# Editing a nanobody against a SlmA-like repressor domain

The nanobody covers a mostly helical surface of the Tetracyclin repressor SlmA-like C-terminal domain-containing protein. This surface is rich in acidic side chains, with a few arginines and valines among them and a short loop alongside.

Target sequence: MTTAAAELETEVRRLRIRIISLTTAQLDEAAPPAASRRAAIREALTEFSQVGSEARPVPELADQNLADQVVVLLEHGLRSARTLPEPDRENRIDTLTEAAVRLRRTLA

Starting nanobody: QVQLVESGGGMVQPGGSLRLSCAASGFTFDVSSLSWVRRAPGKGPEWVSTIRGRSGSTSYAESVEGRFTISRDNAKNTLYLQMNSLKPEDTALYYCAKVVFPRPNDKRTYWGQGTQVTVSS

The predicted pose of the binder on its target:
């Protein structure tokens, strides 16, 4: 596993753990600049798809699916990056990592 | 907006040293991979060195390995390039660079205005 891939996998695990710990009330709480933690997660899912999945629409599923959607889109983005030569592969992975960290910090 | 501002260039004699700085803003600095790139007169860009995001792993072009050291200070959002044992062929405009993919098929490279390094006897 490359260093870039290892860093992204770490953030995927952190995001999964954080999101599954949130109650409905906590998802409703404001998370500036987003209107709520729920909104922040949904905005990030769109960004993950833009970077890693050619901006395919992200289905709006019930709250209990949010963590799985984060994992699926980030892992797909990682796999998709493997089709790129270096340094583009690494740079794509880093773009996903930066987006994941931004979300995690918004959810804190 | 991503902003990168290079400084610290100057004129030095062969064998001398310089430390370049790159002040960064508009992105999550401490997890970003950042690079130094240089452009010698009449030539295209040449990759010099990269420091990886959180891990801090570093890599160097063969032409500078052992002489240049990339580093960063996350508290100051500043990237550095320590250049030792400078040679005339190191004369170039030095840029710090950040590459992002904000959308599929939309690769963006952000650079500052550069800082000039001139090595002459």
């Amino acid at each position: 596993m490359t260093t870039a891939a290892a860093e992204l996998e770490t953030e995927v695990r952190r995001l999964r753990i954080r999101i599954i710990s949130l109650t409905t009330a906590q998802l409703d709480e404001a998370a500036p600049p987003a209107a709520s933690r729920r909104a922040a997660i949904r905005e990030a899912l769109t960004e993950f798809s833009q970077v890693g999945s050619e901006a395919r629409p992200v289905p709006e599923l019930a709250d209990q699916n949010l963590a799985d959607q984060v994992v699926v889109l980030l892992e797909h983005g990682l796999r998709s990056a493997r089709t790129l030569p270096e340094p583009d592969r690494e740079n794509r992975i880093d773009t996903l990592t930066e987006a994941a960290v931004r979300l995690r910090r918004t959810l804190a | 907006q991503v902003q990168l501002v290079e400084s610290g260039g100057g004129m030095v004699q062969p064998g001398g040293s310089l430390r370049l700085s790159c002040a960064a803003s508009g992105f999550t600095f401490d997890v970003s991979s950042l690079s130094w790139v240089r452009r010698a007169p009449g030539k295209g860009p040449e990759w010099v060195s990269t420091i990886r995001g959180r891990s801090g792993s570093t890599s160097y072009a063969e032409s500078v390995e052992g002489r240049f050291t990339i580093s960063r200070d996350n508290a100051k959002n500043t990237l550095y390039l320590q250049m030792n044992s400078l040679k005339p062929e190191d004369t170039a405009l030095y840029y710090c660079a950040k590459v992002v993919f904000p959308r599929p098929n939309d690769k963006r490279t952000y650079w500052g205005q550069g800082t000039q390094v001139t090595v002459s006897s």

Numbering runs sequentially along each chain and follows no antibody scheme. All structures here are predicted, and each statement about binding rests on a score computed from the modelled interface, with nothing measured.

At the start, the binder's CDR1 meets target Asp94, Glu98, Val101 and Arg105. CDR2 reaches target Glu7, Glu11 and Glu90, while CDR3 spans from target Asp88 and Asn91 to Gln50 and Glu54. Each mutant is made from and compared with the working design, the best one so far.

## Ser33Arg

What happens when this CDR1 serine becomes arginine? Predicted binding is stronger. Binder Ser33 offers a hydrogen bond to target Asp94, whereas Arg33 forms salt bridges with Asp94 and Glu90, lies against Glu90 and Asn91, and hydrogen-bonds to Asn91. A long, positive side chain appears to suit this acidic patch, although binder Arg54 stops packing against target Glu11. The edit is kept.

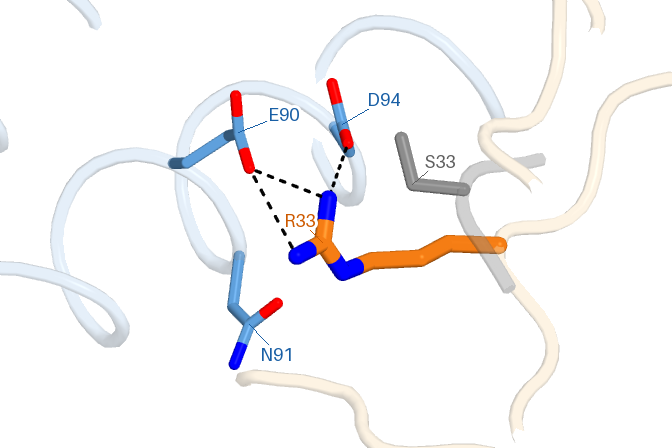
Ser33Arg is shown with the old side chain in gray, the new one in orange, and target Glu90, Asn91 and Asp94 in blue. Each close-up shows one of several predicted models, with close polar atoms joined by dashes; the text goes by what most predictions agree on, which may be fewer bonds.

## Arg54Leu + Pro102Leu + Arg108Lys

How does one CDR2 edit fare together with two in CDR3? The mutant is superior by the score, and all three edits carry forward. Binder Arg54 pairs with target Glu11 but sits near the target's positive Arg14 and Arg104. Leu54 instead rests against target Glu7, Thr97 and Val101, plausibly relieving repulsion.

Binder position 102 only grazes target Gln50 and Val51 with either residue, position 108 has no lasting contact, and Arg33 loses its hydrogen bond to target Asn91. This mutant alone cannot assign the gain to any one edit.

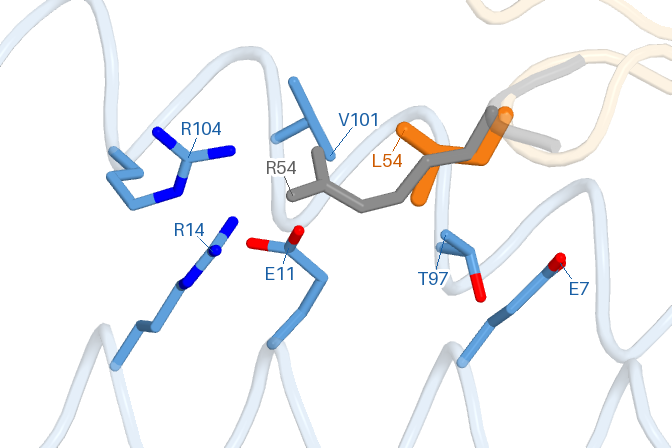
Arg54Leu is shown with target Glu7, Glu11, Arg14, Thr97, Val101 and Arg104.

## Arg52Tyr

What does tyrosine do at this CDR2 position? It makes predicted binding far weaker. Binder Arg52 forms salt bridges with target Glu7, Glu90 and Asp94 and packs against Ala4 and Glu90, while Tyr52 merely brushes Glu90. A neutral ring apparently cannot replace a positive charge amid these carboxylates, so Arg52 stays.

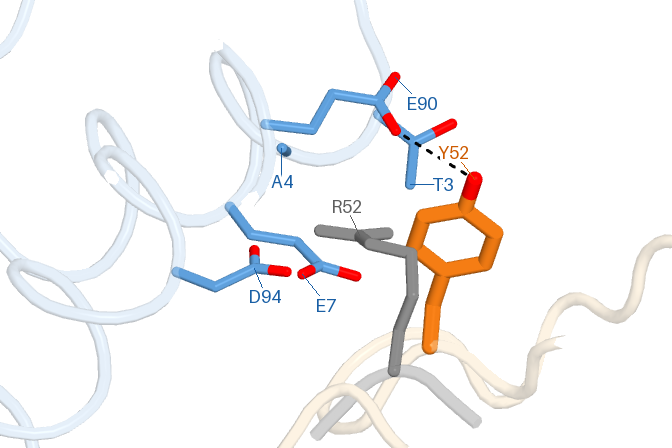
Arg52Tyr appears beside target Thr3, Ala4, Glu7, Glu90 and Asp94.

## Arg103Ser

How does the design respond to serine here in CDR3? Predicted binding is essentially unchanged. Binder Arg103 hydrogen-bonds to the backbone of target Glu54, and Ser103 only skims Gln50 and Val51. That bond therefore seems to contribute little. The working design retains Arg103.

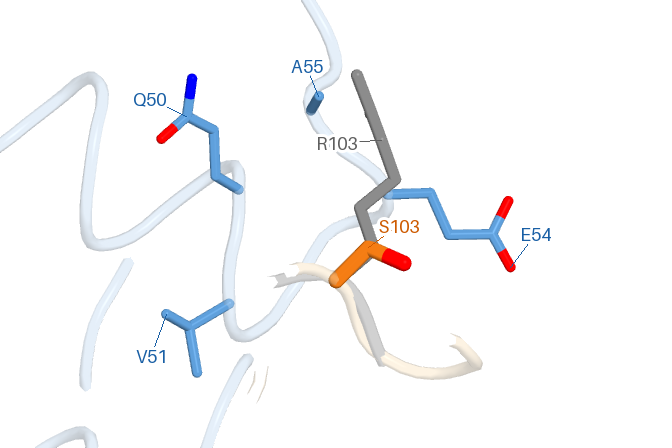
Arg103Ser is drawn with target Gln50, Val51, Glu54 and Ala55.

## Asp106Thr

What follows from exchanging a CDR3 aspartate for threonine? The result is superior by the score and becomes the working design. Neither residue holds a steady contact with the target, but neighboring binder Lys107 gains packing against target Asp88. Removing a negative charge may help the loop settle on an acidic surface, which would be an indirect effect.

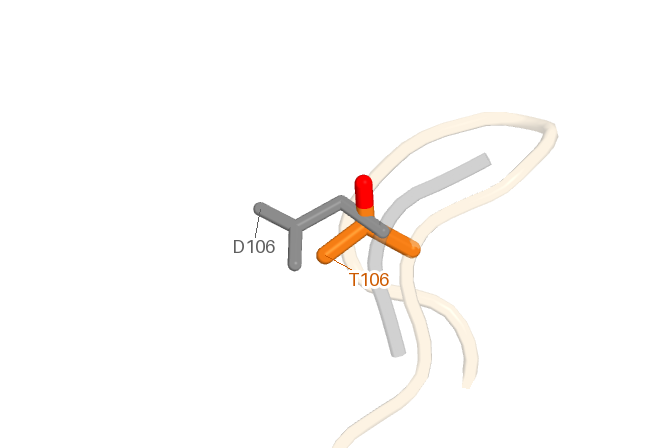
Asp106Thr is shown with no target residue near enough to draw.

## Phe101Tyr

What is the effect of adding a hydroxyl to this CDR3 ring? Predicted binding is weaker. Binder Phe101 nestles against target Leu84, Asp88, Asn91 and Arg92, with a backbone hydrogen bond to Thr95. Tyr101 still packs against Asn91 and Arg92 and hydrogen-bonds to Asp88, but loses the Leu84 and Thr95 contacts.

Binder Val99 also loses its backbone bond to target Asn91, and binder Lys107 its packing against Asp88. Accommodating the hydroxyl may shift the loop. Phe101 stays.

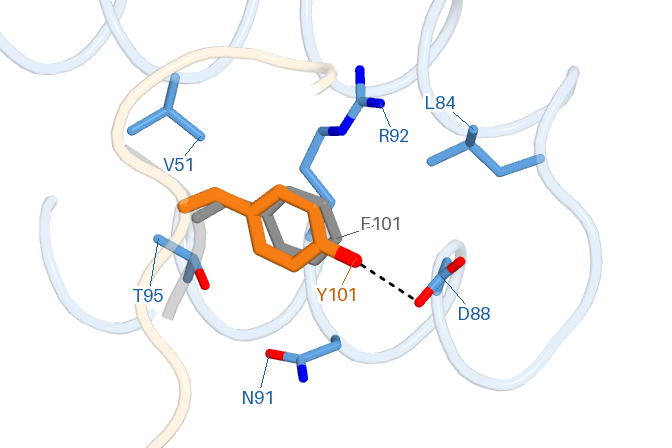
Phe101Tyr appears among target Val51, Leu84, Asp88, Asn91, Arg92 and Thr95.

## Thr28His

How does histidine compare with threonine at this CDR1 position? The two are about level by the score. Binder Thr28 lightly touches target Glu98, Arg102 and Arg105. His28 packs against both arginines and hydrogen-bonds to Arg105, but binder Val31 loses its packing against target Glu98. The gains and the loss may cancel, and the edit is not adopted.

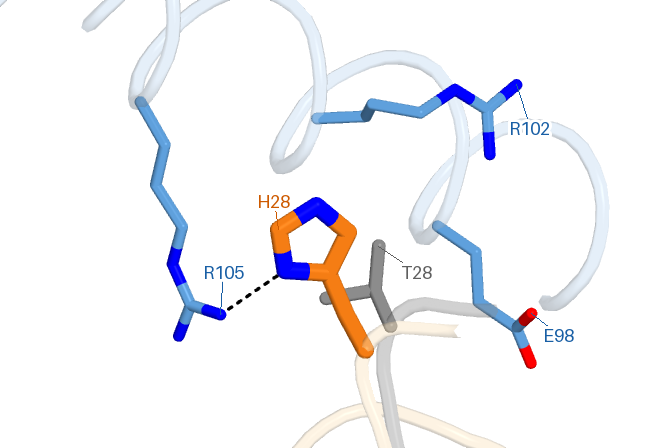
Thr28His is shown with target Glu98, Arg102 and Arg105.

## Ser32Lys

What happens when a CDR1 serine facing a target glutamate becomes lysine? The mutant is far inferior by the score. Binder Ser32 hydrogen-bonds to target Glu98, so a positive charge might look attractive. The model gives no reliable placement with Lys32, however, and its contacts cannot be read. Lack of room is one possible cause. Ser32 remains.

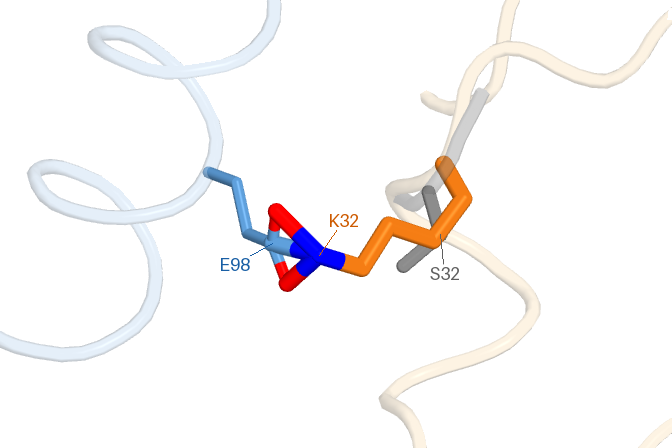
Ser32Lys is drawn beside target Glu98.

## Arg103Trp

What does a large aromatic side chain do at this CDR3 position? Predicted binding becomes weaker. In the working design, binder Arg103 now only brushes target Gln50, Val51, Glu54 and Ala55. Trp103 packs against target Gly52, Glu54, Ser80 and Arg92 and makes a backbone-to-backbone hydrogen bond with Gln50.

Meanwhile, binder Pro104 loses its packing against target Val51 and Gly52, and binder Val99 its backbone bond to target Asn91. The ring seems to gain contacts at its neighbors' expense, and the edit is dropped.

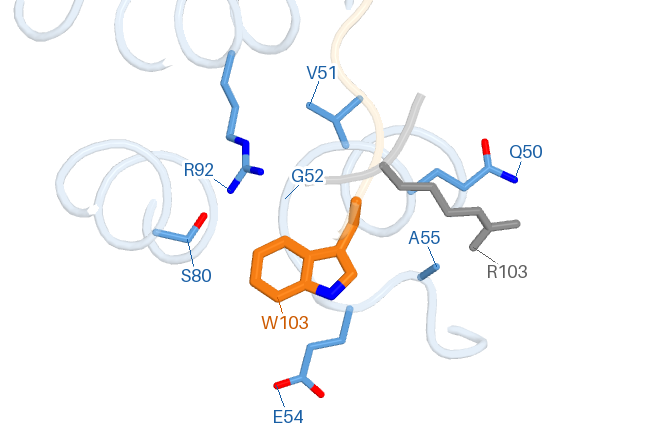
Arg103Trp appears with target Gln50, Val51, Gly52, Glu54, Ala55, Ser80 and Arg92.

## Thr28Asn + Ser32Arg + Ser55Gly

How do two CDR1 edits and one in CDR2 perform together? Predicted binding is far weaker, and none is kept. Binder Asn28 gains a hydrogen bond to target Arg105. Binder Arg32 trades serine's hydrogen bond to target Glu98 for a salt bridge and leans on Asp94. Binder Gly55 loses the backbone bond to target Glu7.

Elsewhere, binder Arg33 regains its hydrogen bond to target Asn91, but both Arg33 and Arg52 stop packing against target Glu90, as does binder Leu54 against target Thr97. Crowding by Arg32 would fit the Ser32Lys result, though the three edits are not separated here.

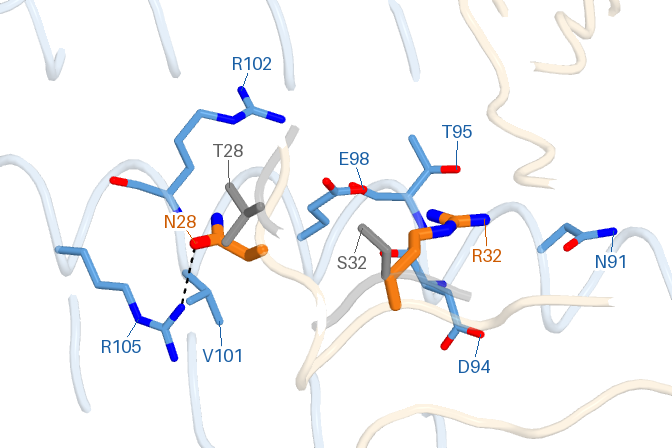
Ser32Arg + Thr28Asn is shown with target Asn91, Asp94, Thr95, Glu98, Val101, Arg102 and Arg105.

## Leu54Arg

What if this CDR2 position returns to its starting residue? The reversion is inferior by the score. Binder Leu54 rests against target Glu7 and Thr97, while Arg54 recovers the salt bridge to Glu11 and again approaches target Arg14 and Arg104. Binder Arg33 and Arg52 lose packing against target Glu90, and target Asn91 gains a hydrogen bond from Arg33 but loses the one with binder Val99.

This single edit shows that the predictions prefer leucine to arginine here, probably because nearby like charges offset the salt bridge. Leu54 stays.

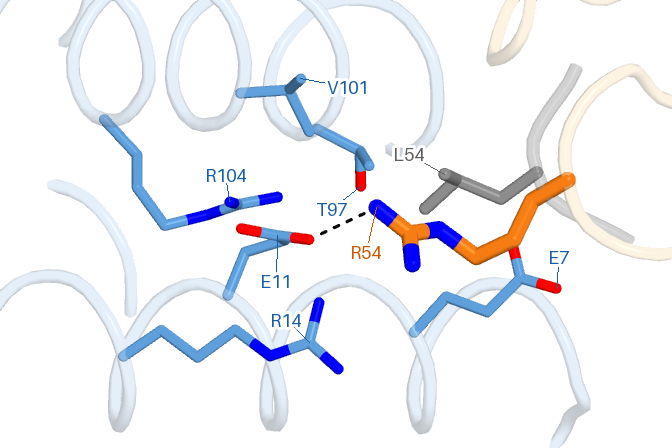
Leu54Arg is drawn among target Glu7, Glu11, Arg14, Thr97, Val101 and Arg104.

## Leu102Gly

What comes of removing this CDR3 side chain? Predicted binding is weaker, so leucine is retained. Binder Leu102 only grazes target Gln50 and Val51, and Gly102 still grazes Gln50. The larger changes are nearby: binder Phe101 loses its contacts with target Leu84 and Thr95, and binder Pro104 its packing against Val51. Glycine's flexibility may loosen the loop that positions them.

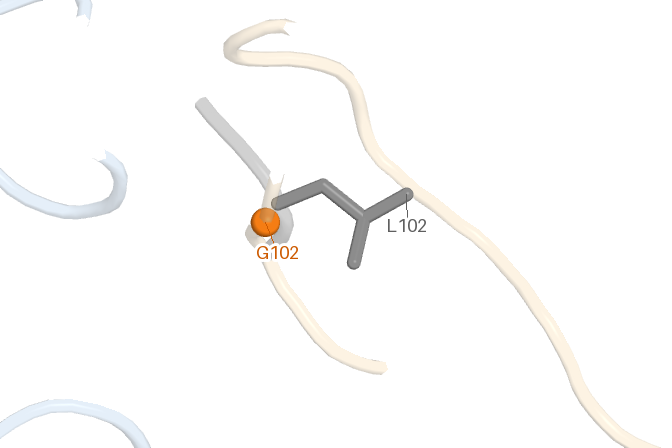
Leu102Gly is shown with no target residue within drawing range.

## Arg103Val

How does valine fare in place of this CDR3 arginine? It is inferior by the score and is set aside. Binder Val103 packs against target Glu54, which Arg103 only brushes. However, binder Val99 loses its backbone bond to target Asn91, and binder Phe101 its contacts with target Leu84 and Thr95. Since serine is tolerated here while valine and tryptophan are not, branched or bulky hydrophobic residues may distort the loop.

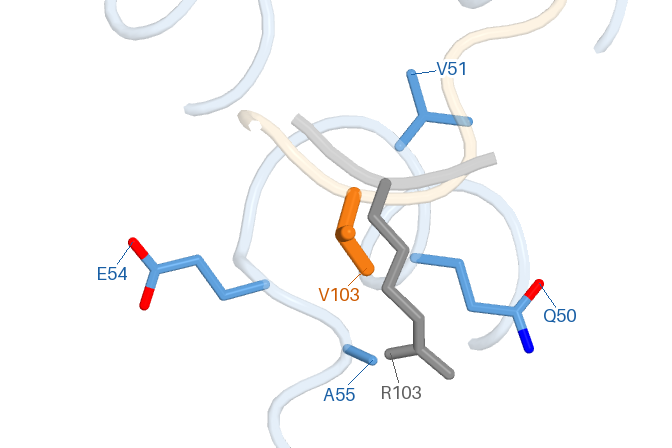
Arg103Val appears beside target Gln50, Val51, Glu54 and Ala55.

## Ser55Phe

What happens when this CDR2 serine becomes phenylalanine? Predicted binding is stronger, and the edit joins the working design. Binder Ser55 makes a backbone hydrogen bond to target Glu7, whereas Phe55 scarcely meets that residue. Binder Leu54 also stops packing against target Glu7 and Thr97. The contacts do not explain this gain.

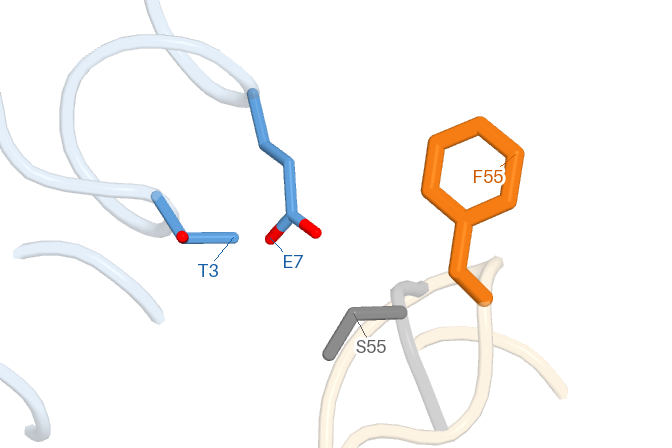
Ser55Phe is shown with target Thr3 and Glu7.

## Ser32Lys, with Phe55 present

How does this CDR1 edit fare now that CDR2 has changed? Predicted binding is again far weaker. The hydrogen bond from binder Ser32 to target Glu98 is given up, and the lysine mutant once more has no dependable modelled position. The repeat supports a preference for a small residue here, and Ser32 stays.

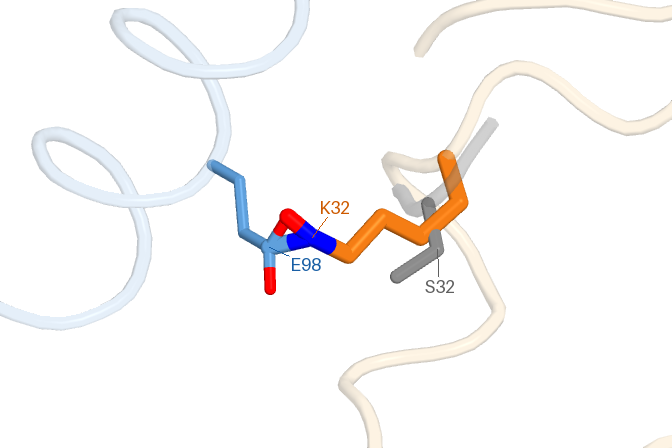
Ser32Lys appears next to target Glu98.

## Leu102Arg

What does a positive charge do at this CDR3 position? The mutant is far inferior by the score and is not carried forward. Where binder Leu102 only skims target Gln50 and Val51, Arg102 makes a backbone-to-backbone hydrogen bond with Val51. Yet binder Val99 loses its bond to target Asn91, and binder Pro104 and Lys107 lose packing against target Val51 and Asp88, respectively. As with glycine, the cost seems to lie in disturbing the rest of CDR3.

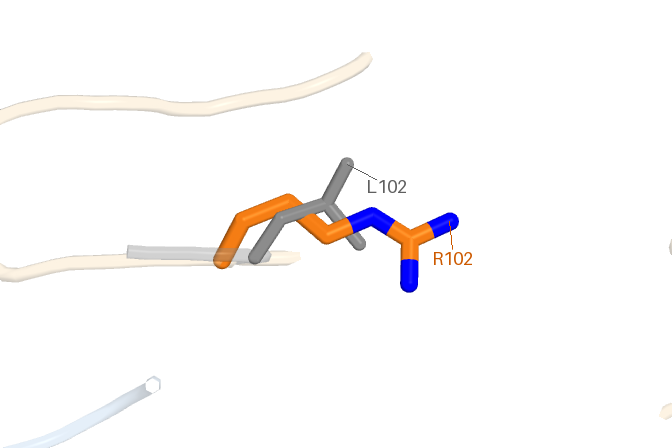
Leu102Arg is shown with no target residue close enough to include.

## The resulting design and what this target wants

The best design overall is Ser33Arg + Arg54Leu + Ser55Phe + Pro102Leu + Asp106Thr + Arg108Lys. Its predicted binding is far stronger than that of the starting nanobody, and its interface is modelled with confidence.

Final sequence: QVQLVESGGGMVQPGGSLRLSCAASGFTFDVSRLSWVRRAPGKGPEWVSTIRGLFGSTSYAESVEGRFTISRDNAKNTLYLQMNSLKPEDTALYYCAKVVFLRPNTKKTYWGQGTQVTVSS

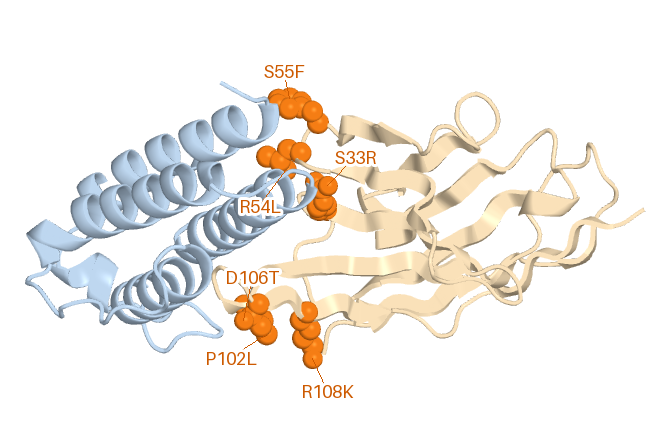
The whole final complex is shown with the target in pale blue, the binder in pale orange, and side chains that differ from the start as orange spheres.

The predictions favor arginines at binder positions 33 and 52, facing target Glu90 and Asp94, with Arg52 also reaching Glu7. Binder Asp30, Lys98 and Lys107 add salt bridges to target Arg105, Glu98 and Asp88, respectively, though no edit tests them. In CDR1, a small hydrogen-bonding serine is favored at position 32, beside Val31 and its packing against target Glu98 and Val101.

In CDR3, binder Val99, Phe101 and Pro104 supply packing and backbone hydrogen bonds. The predictions prefer phenylalanine to tyrosine at 101, leucine to glycine or arginine at 102, arginine or serine at 103, and threonine to aspartate at 106. In CDR2 they favor leucine at 54 and, for unclear reasons, phenylalanine at 55.

Although the target surface is acidic, the predictions argue against long positive side chains at binder positions 32, 54 and 102. They also disfavor valine or tryptophan at 103, and more generally CDR3 edits that gain a local contact while costing the loop its existing ones.